User: How does a nanobody grip a surface that mixes charges with exposed hydrophobic side chains? My target is a DUF4160 domain-containing protein, and the site combines a helix bearing basic, acidic and nonpolar residues with a polar loop and strand.

Target: MGLLKFDGVLFVVYSNDHLPRHVHGYLGETEAIADLCRDGSITLADRKDAIRPSNAKRSDVKNILDAAALRFEELVALWEKMHGKT

Starting nanobody: EVQLVESGGGLVQPGGSLRLSCAASGFEFDLEIMSWVRQAPGKGLEWIGRILVTGTTFYNPSLKSLVTISRDNSKNTLYLQMNSLRAEDTATYYCATGNGVRPLRRGTNYWGQGTTVTVSS

The predicted pose of the binder on its target:
């Protein structure tokens, strides 16, 4: 797996995942799954478990999404490293 | 259903100011990055800027001094303030989810119908 830490958020890219490109962001006890969109933007993954726990603070989710957007190019490079080499 | 409705366009004199609004519905607006894009008559799309979910903004460097993007998540509304308008700012202005690139697949990126701004003396 690939790791990137930024602004208190731990991002994880798993090598066995499929499209669309995405990252797992962890902030405290909150996990949010974010899609790395082709237009260079970040959106929450369209999955029932995209936010865990289901009652996570919305402010944590927002901070994870913004942190991913600020590091978009690095997260895409990490995705490509993990999926282009495995 | 996802809807984005721009408003506030019209005729304005050179040097004037105008605020455009984008009313959003049918999705979780406060979790979406939003953009403004414009298209002058006979020209391609020009990206104006984007705003992140917590309010951080990024602008086209050539427009940065002329525009301000803001959002009111409690009203599901995106704003574009434009100042010192010139004839070259005449265009149709669109709000969009994400970075304002037209989607290649259904349901992943949405655009409004646009509002027209005409800058003319």
């Amino acid at each position: 797996m690939g790791l990137l830490k930024f602004d208190g958020v731990l991002f994880v890219v798993y090598s066995n995942d499929h499209l669309p490109r995405h990252v797992h962001g962890y902030l405290g006890e909150t996990e949010a799954i974010a899609d790395l969109c082709r237009d260079g933007s970040i959106t929450l993954a369209d999955r029932k478990d995209a936010i865990r726990p289901s009652n996570a603070k919305r402010s944590d989710v927002k901070n994870i999404l913004d942190a991913a957007a600020l590091r978009f190019e690095e997260l895409v490079a990490l995705w490509e490293k993990m999926h282009g080499k495995t | 259903e996802v809807q984005l409705v721009e408003s506030g366009g019209g005729l304005v004199q050179p040097g004037g100011s105008l605020r455009l609004s984008c009313a959003a519905s049918g999705f979780e607006f406060d979790l979406e990055i939003m953009s403004w894009v414009r298209q002058a008559p006979g020209k391609g799309l020009e990206w104006i800027g984007r705003i992140l979910v917590t309010g951080t903004t990024f602008y086209n460097p050539s427009l940065k001094s002329l525009v301000t993007i803001s959002r009111d998540n409690s009203k599901n509304t995106l704003y574009l303030q434009m100042n010192s308008l010139r004839a070259e700012d005449t265009a149709t202005y669109y709000c969009a989810t994400g970075n304002g690139v037209r989607p290649l697949r259904r349901g992943t990126n949405y655009w409004g119908q646009g509002t027209t701004v005409t800058v003319s003396s």

Model: It has to cover the nonpolar patches while offering partners to the polar groups it removes from water. All structures and binding effects described here come from computational prediction, not laboratory measurement.

With each chain numbered sequentially, the binder's CDR1 pairs Glu28 with target Arg58, and Asp30 with target Arg58 and Lys62. CDR2 lies along the target helix from Lys62 to Leu70, while CDR3 meets target Asp39, Gly40 and Ser41. Each variant is compared with the incumbent, the best design so far.

User: What does Arg106Asp in CDR3 do?

Model: Predicted affinity decreases. Arg106 has no stable target contact, and the variant cannot be placed reliably, so contacts do not explain the loss.

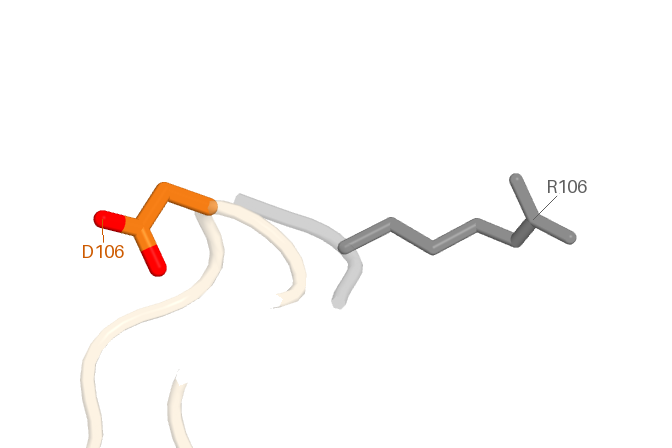
Arg106Asp is overlaid on the earlier pose, old side chain gray and new orange, with no target residue (blue in other close-ups) near enough to draw. The close-ups each come from a single predicted structure, whose polar contacts are dashed; the text counts only contacts that most of the models share.

User: And Arg105His next door?

Model: It is predicted to be tolerated, without gain. Neither side chain engages the target consistently, and the starting design remains the incumbent.

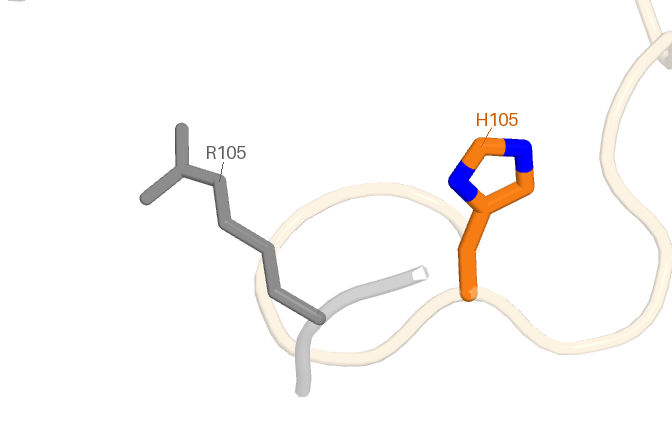
Arg105His is shown with the old binder overlaid on the new pose and no target residue nearby.

User: What about Thr54Asn in CDR2?

Model: It is predicted to weaken binding greatly. Thr54 rests against target Lys62 and Asp66, hydrogen-bonding to Asp66 through both backbone and side chain. No dependable binding mode emerges with asparagine, perhaps because its longer amide cannot reproduce that geometry.

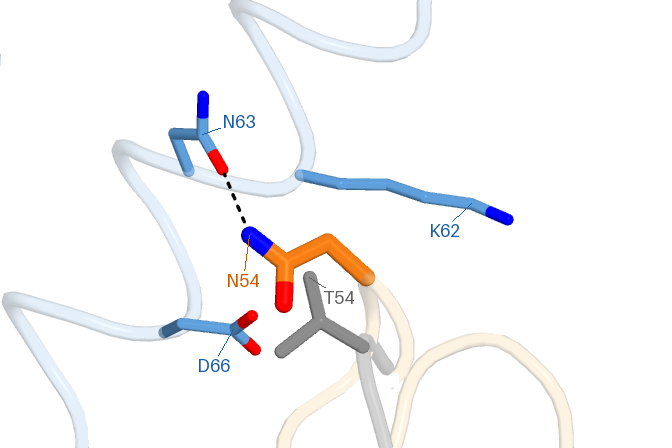
Thr54Asn appears with target Lys62, Asn63 and Asp66.

User: How does Asn99Tyr in CDR3 fare?

Model: The calculation strongly disfavors it. Asn99 hydrogen-bonds to the backbone of target Asp39 and Gly40 and lies against Ser41. The variant's placement is uncertain; an aromatic ring may suit this turn less well than a compact amide.

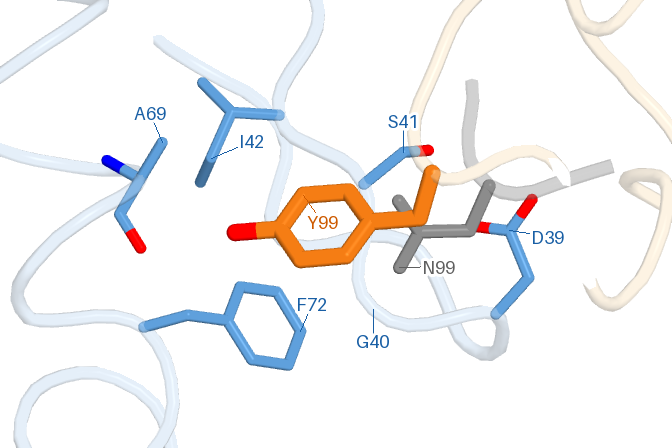
Asn99Tyr appears with target residues including Asp39, Gly40 and Ser41.

User: And Glu28Asp in CDR1?

Model: Predicted affinity decreases sharply. Glu28 forms a salt bridge with target Arg58, whereas aspartate yields no convincing complex. The charge is the same but the side chain is one carbon shorter, suggesting that reach matters.

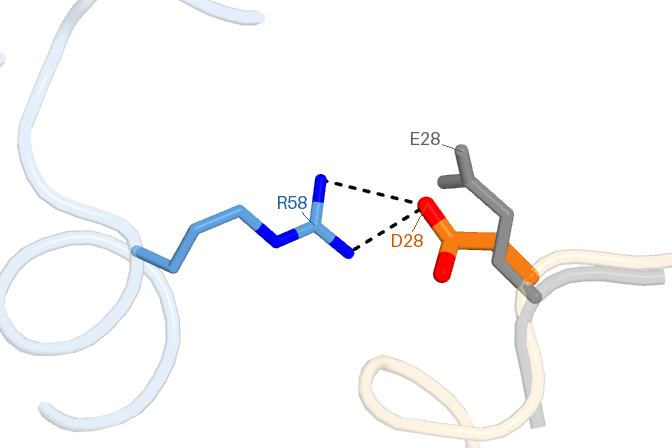
Glu28Asp is shown beside target Arg58.

User: What happens with Leu104Arg in CDR3?

Model: Predicted affinity increases, and this variant becomes the incumbent. Leu104 makes no lasting contact, but arginine forms a salt bridge with target Asp39, hydrogen-bonds to Ser41 and touches Cys37. A long, positive side chain plausibly suits this acidic spot. Binder Arg102, Arg105 and Arg106 also gain contacts with target Asp39, Arg38 and Pro20, respectively, while binder Val101 leaves Asp39.

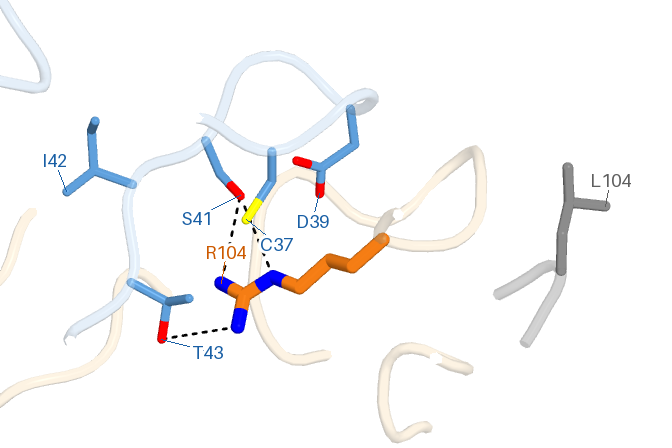
Leu104Arg is shown near target Cys37, Asp39 and Ser41, with the old binder overlaid on the new pose.

User: What about Glu32Arg in CDR1?

Model: It is predicted to be advantageous and is carried forward. A hydrogen bond to target Thr43 gives way to packing against that residue. Target Asp39 also changes partners, gaining contact with binder Val101 and a hydrogen bond from Asn109, while losing binder Arg102 and the Arg104 salt bridge. Arg104 leaves target Cys37 too. No single contact clearly explains the gain.

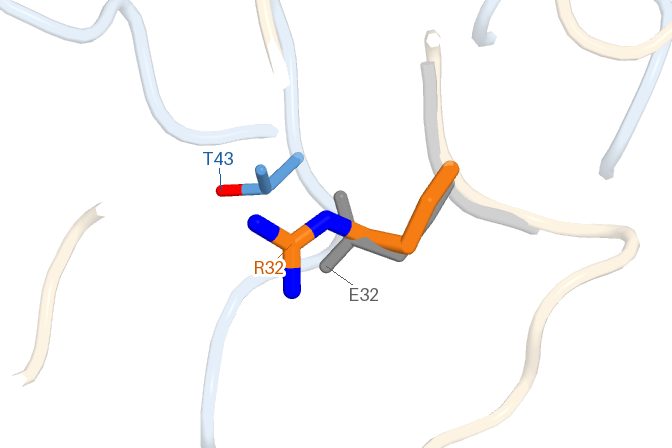
Glu32Arg is shown beside target Thr43.

User: And Thr54Ser in CDR2?

Model: It is predicted to be very damaging. Serine keeps the hydrogen bonds to target Asp66 but loses the packing against Lys62 and Asp66. Threonine's methyl group therefore seems to supply something a hydroxyl alone cannot.

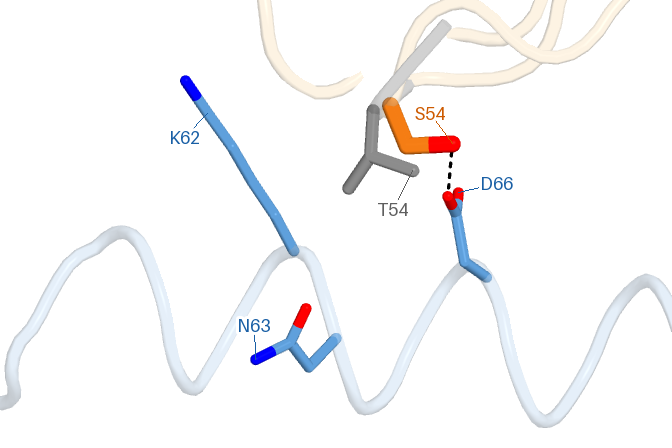
Thr54Ser appears with target Lys62, Asn63 and Asp66.

User: What does Thr108Lys in CDR3 do?

Model: Predicted affinity is essentially unchanged, so Thr108 stays. Lysine forms a salt bridge with target Asp35 where threonine has no regular partner. The cost of desolvating and ordering the lysine may cancel the attraction.

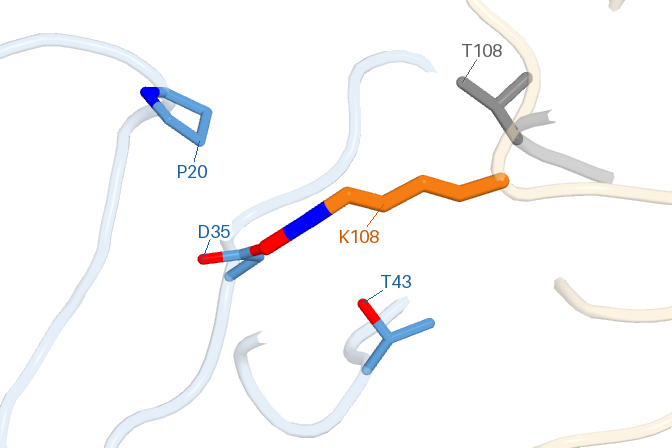
Thr108Lys appears with target Pro20, Asp35 and Thr43.

User: How does Asn99Tyr behave in the current incumbent?

Model: It is predicted to weaken binding greatly. Tyrosine lies against the target turn, keeping its own backbone hydrogen bond to Asp39 and a bond to Gly40. Asparagine's bond to the backbone of target Asp39 disappears, which may contribute to the loss.

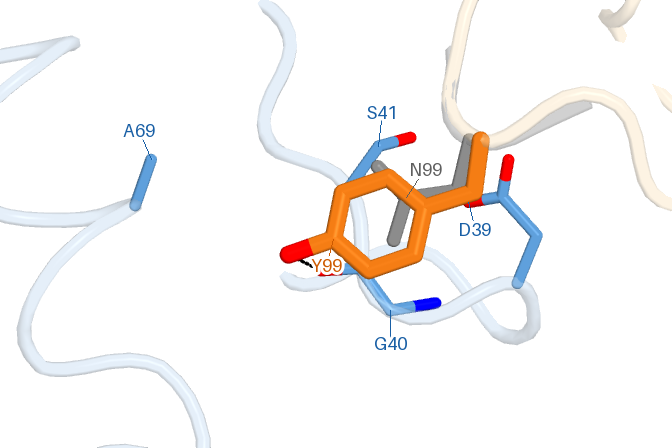
Asn99Tyr appears with target Asp39, Gly40, Ser41 and Ala69.

User: And Asn99Arg?

Model: Predicted affinity decreases steeply. Arginine merely touches target Gly40, making none of asparagine's hydrogen bonds. Binder Leu52 also loses target Ala69, and binder Val101 loses target Asp39. Positive charge apparently cannot replace a close fit to the backbone.

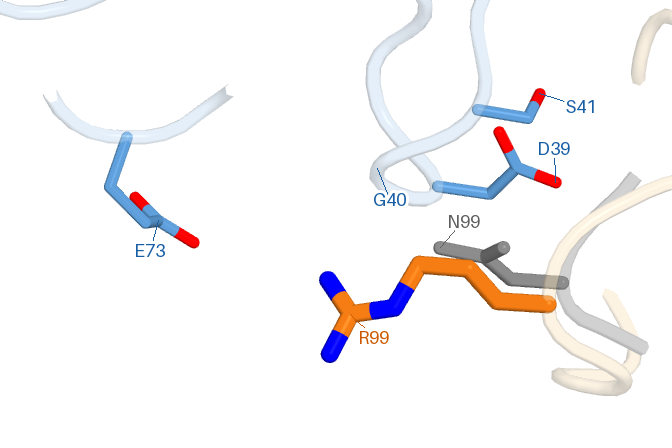
Asn99Arg appears with target Asp39, Gly40, Ser41 and Glu73.

User: What about Leu52Tyr in CDR2?

Model: This mutation is heavily disfavored by the calculation. Leu52 nestles against target Asp66, Ala69 and Leu70, and with tyrosine the binder has no well-defined position. The larger, rigid ring may not fit that patch of helix.

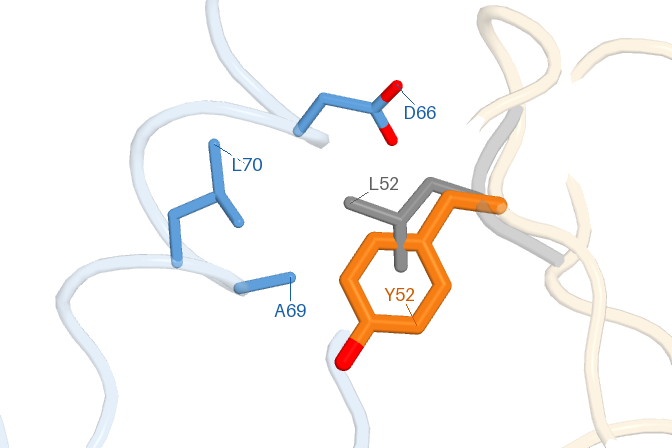
Leu52Tyr appears with target Asp66, Ala69 and Leu70.

User: And Val53Leu beside it?

Model: It is predicted to strengthen binding and joins the incumbent. Leucine retains valine's contact with target Lys62 and its backbone hydrogen bond to Asp66. It also reaches target Leu65, which binder Leu31 gives up. The longer side chain probably covers this hydrophobic spot better.

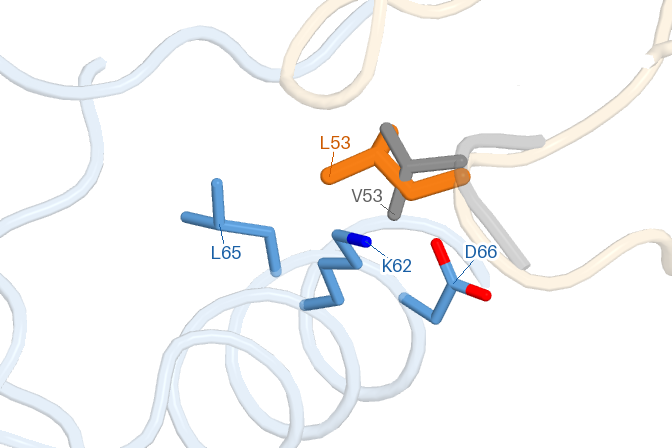
Val53Leu appears with target Lys62, Leu65 and Asp66.

User: How does Leu31Ile in CDR1 fare?

Model: Predicted affinity decreases greatly. Leu31 leans on target Arg58 in the incumbent, while the variant has no trustworthy placement. Branching nearer the backbone may disturb the loop's fit, though the contacts cannot establish that.

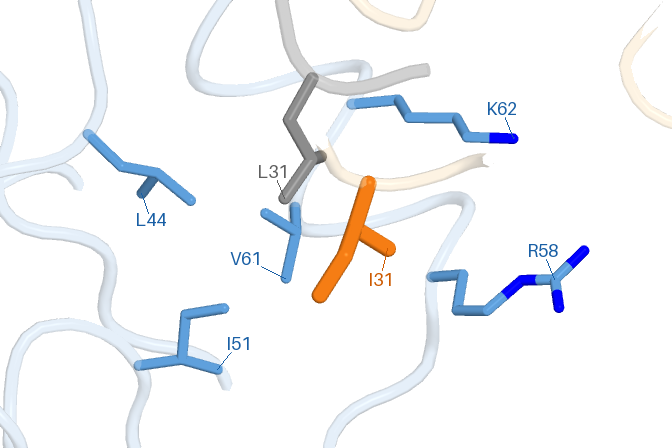
Leu31Ile appears with target residues including Arg58, Val61 and Lys62.

User: What happens with Leu53Pro in CDR2?

Model: It is predicted to be damaging. Proline still touches target Lys62 but loses Leu65 and, lacking an amide hydrogen, cannot donate a backbone hydrogen bond to Asp66. Binder Leu31 picks up target Val61 and Leu65, apparently without compensating.

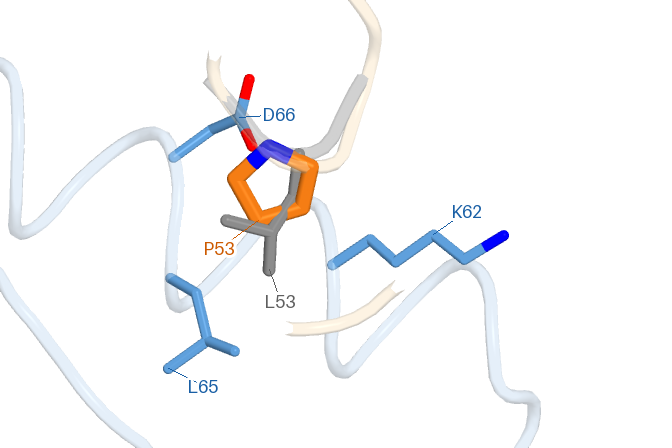
Leu53Pro appears with target Lys62, Leu65 and Asp66.

User: What about Asn99Tyr now that the binder carries Leu53?

Model: The calculation disfavors it. Tyrosine again loses the bond to the backbone of target Asp39, and here packs only against Gly40 and Ser41. That is consistent with this turn preferring the small amide.

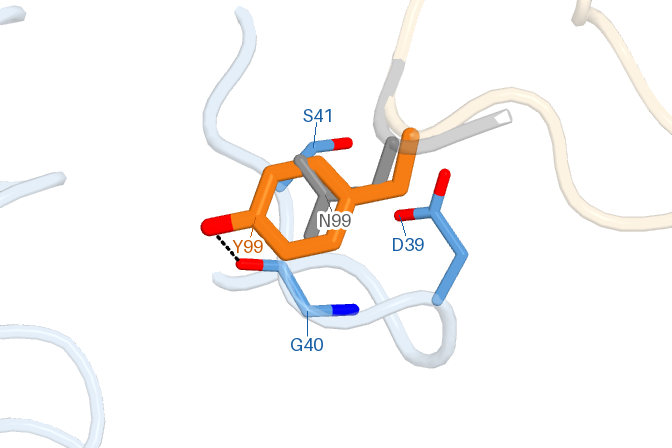
Asn99Tyr appears with target Asp39, Gly40 and Ser41.

User: And Asn109Ser in CDR3?

Model: It is predicted to be tolerated, leaving the incumbent unchanged. The hydrogen bond to target Asp39 vanishes and serine finds no stable replacement, so that bond seems dispensable.

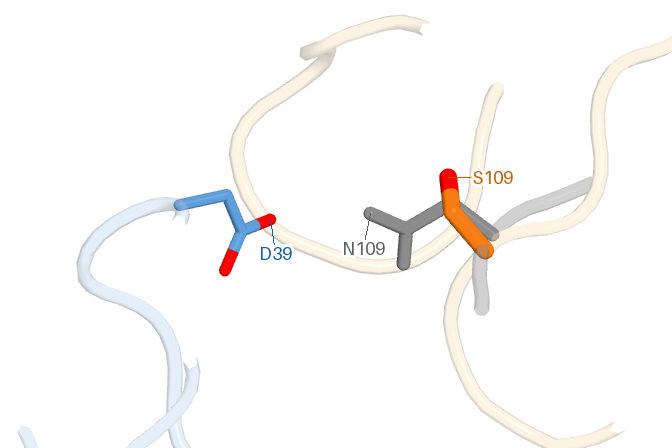
Asn109Ser is shown beside target Asp39.

User: What does Gly98Ala in CDR3 do?

Model: It is predicted to weaken binding. Glycine grazes target Asp39 and Ser41, whereas alanine brushes only Asp39, and binder Ile33 loses its contact with target Ser41. The added methyl may crowd or reshape the loop.

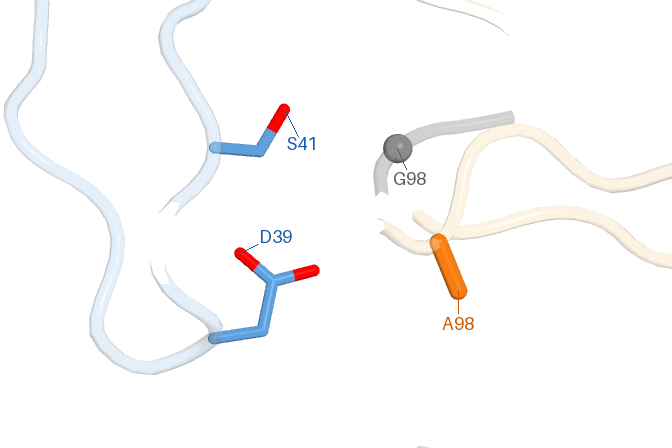
Gly98Ala appears with target Asp39 and Ser41.

User: Which design is best overall?

Model: The one combining Leu104Arg, Glu32Arg and Val53Leu. The calculation favors it far above the start and models its interface with confidence.

Final nanobody: EVQLVESGGGLVQPGGSLRLSCAASGFEFDLRIMSWVRQAPGKGLEWIGRILLTGTTFYNPSLKSLVTISRDNSKNTLYLQMNSLRAEDTATYYCATGNGVRPRRRGTNYWGQGTTVTVSS

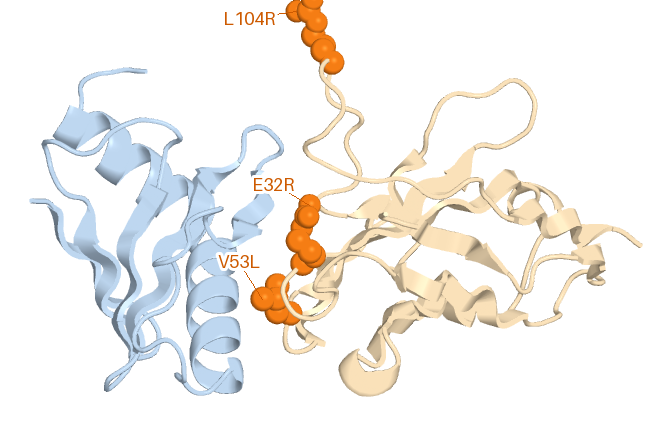
The final complex shows the target in pale blue and the binder in pale orange, with side chains that differ from the start as orange spheres.

User: So what does this target want from a binder?

Model: Along the helix, the predictions favor acidic binder residues facing target Arg58 and Lys62: Glu28, with its full reach, and Asp30, which is never varied. They favor leucine at binder positions 31, 52 and 53 for packing, and Thr54 for combined packing and hydrogen bonding at target Asp66. At the target's Asp39 turn, they favor binder Asn99 for its backbone-directed hydrogen bonds, with tiny Gly98 beside it.

Arginine is also favored at binder positions 32 and 104, for less clear reasons, since Arg104 keeps no steady contact in the final model. Polar contacts from binder positions 108 and 109 appear to add little.

The predictions argue against bulky residues at binder position 99, tyrosine at 52, proline at 53 and aspartate at 106. They also warn against trusting conservative mutations: Glu28Asp, Leu31Ile and Thr54Ser each carry a large predicted cost.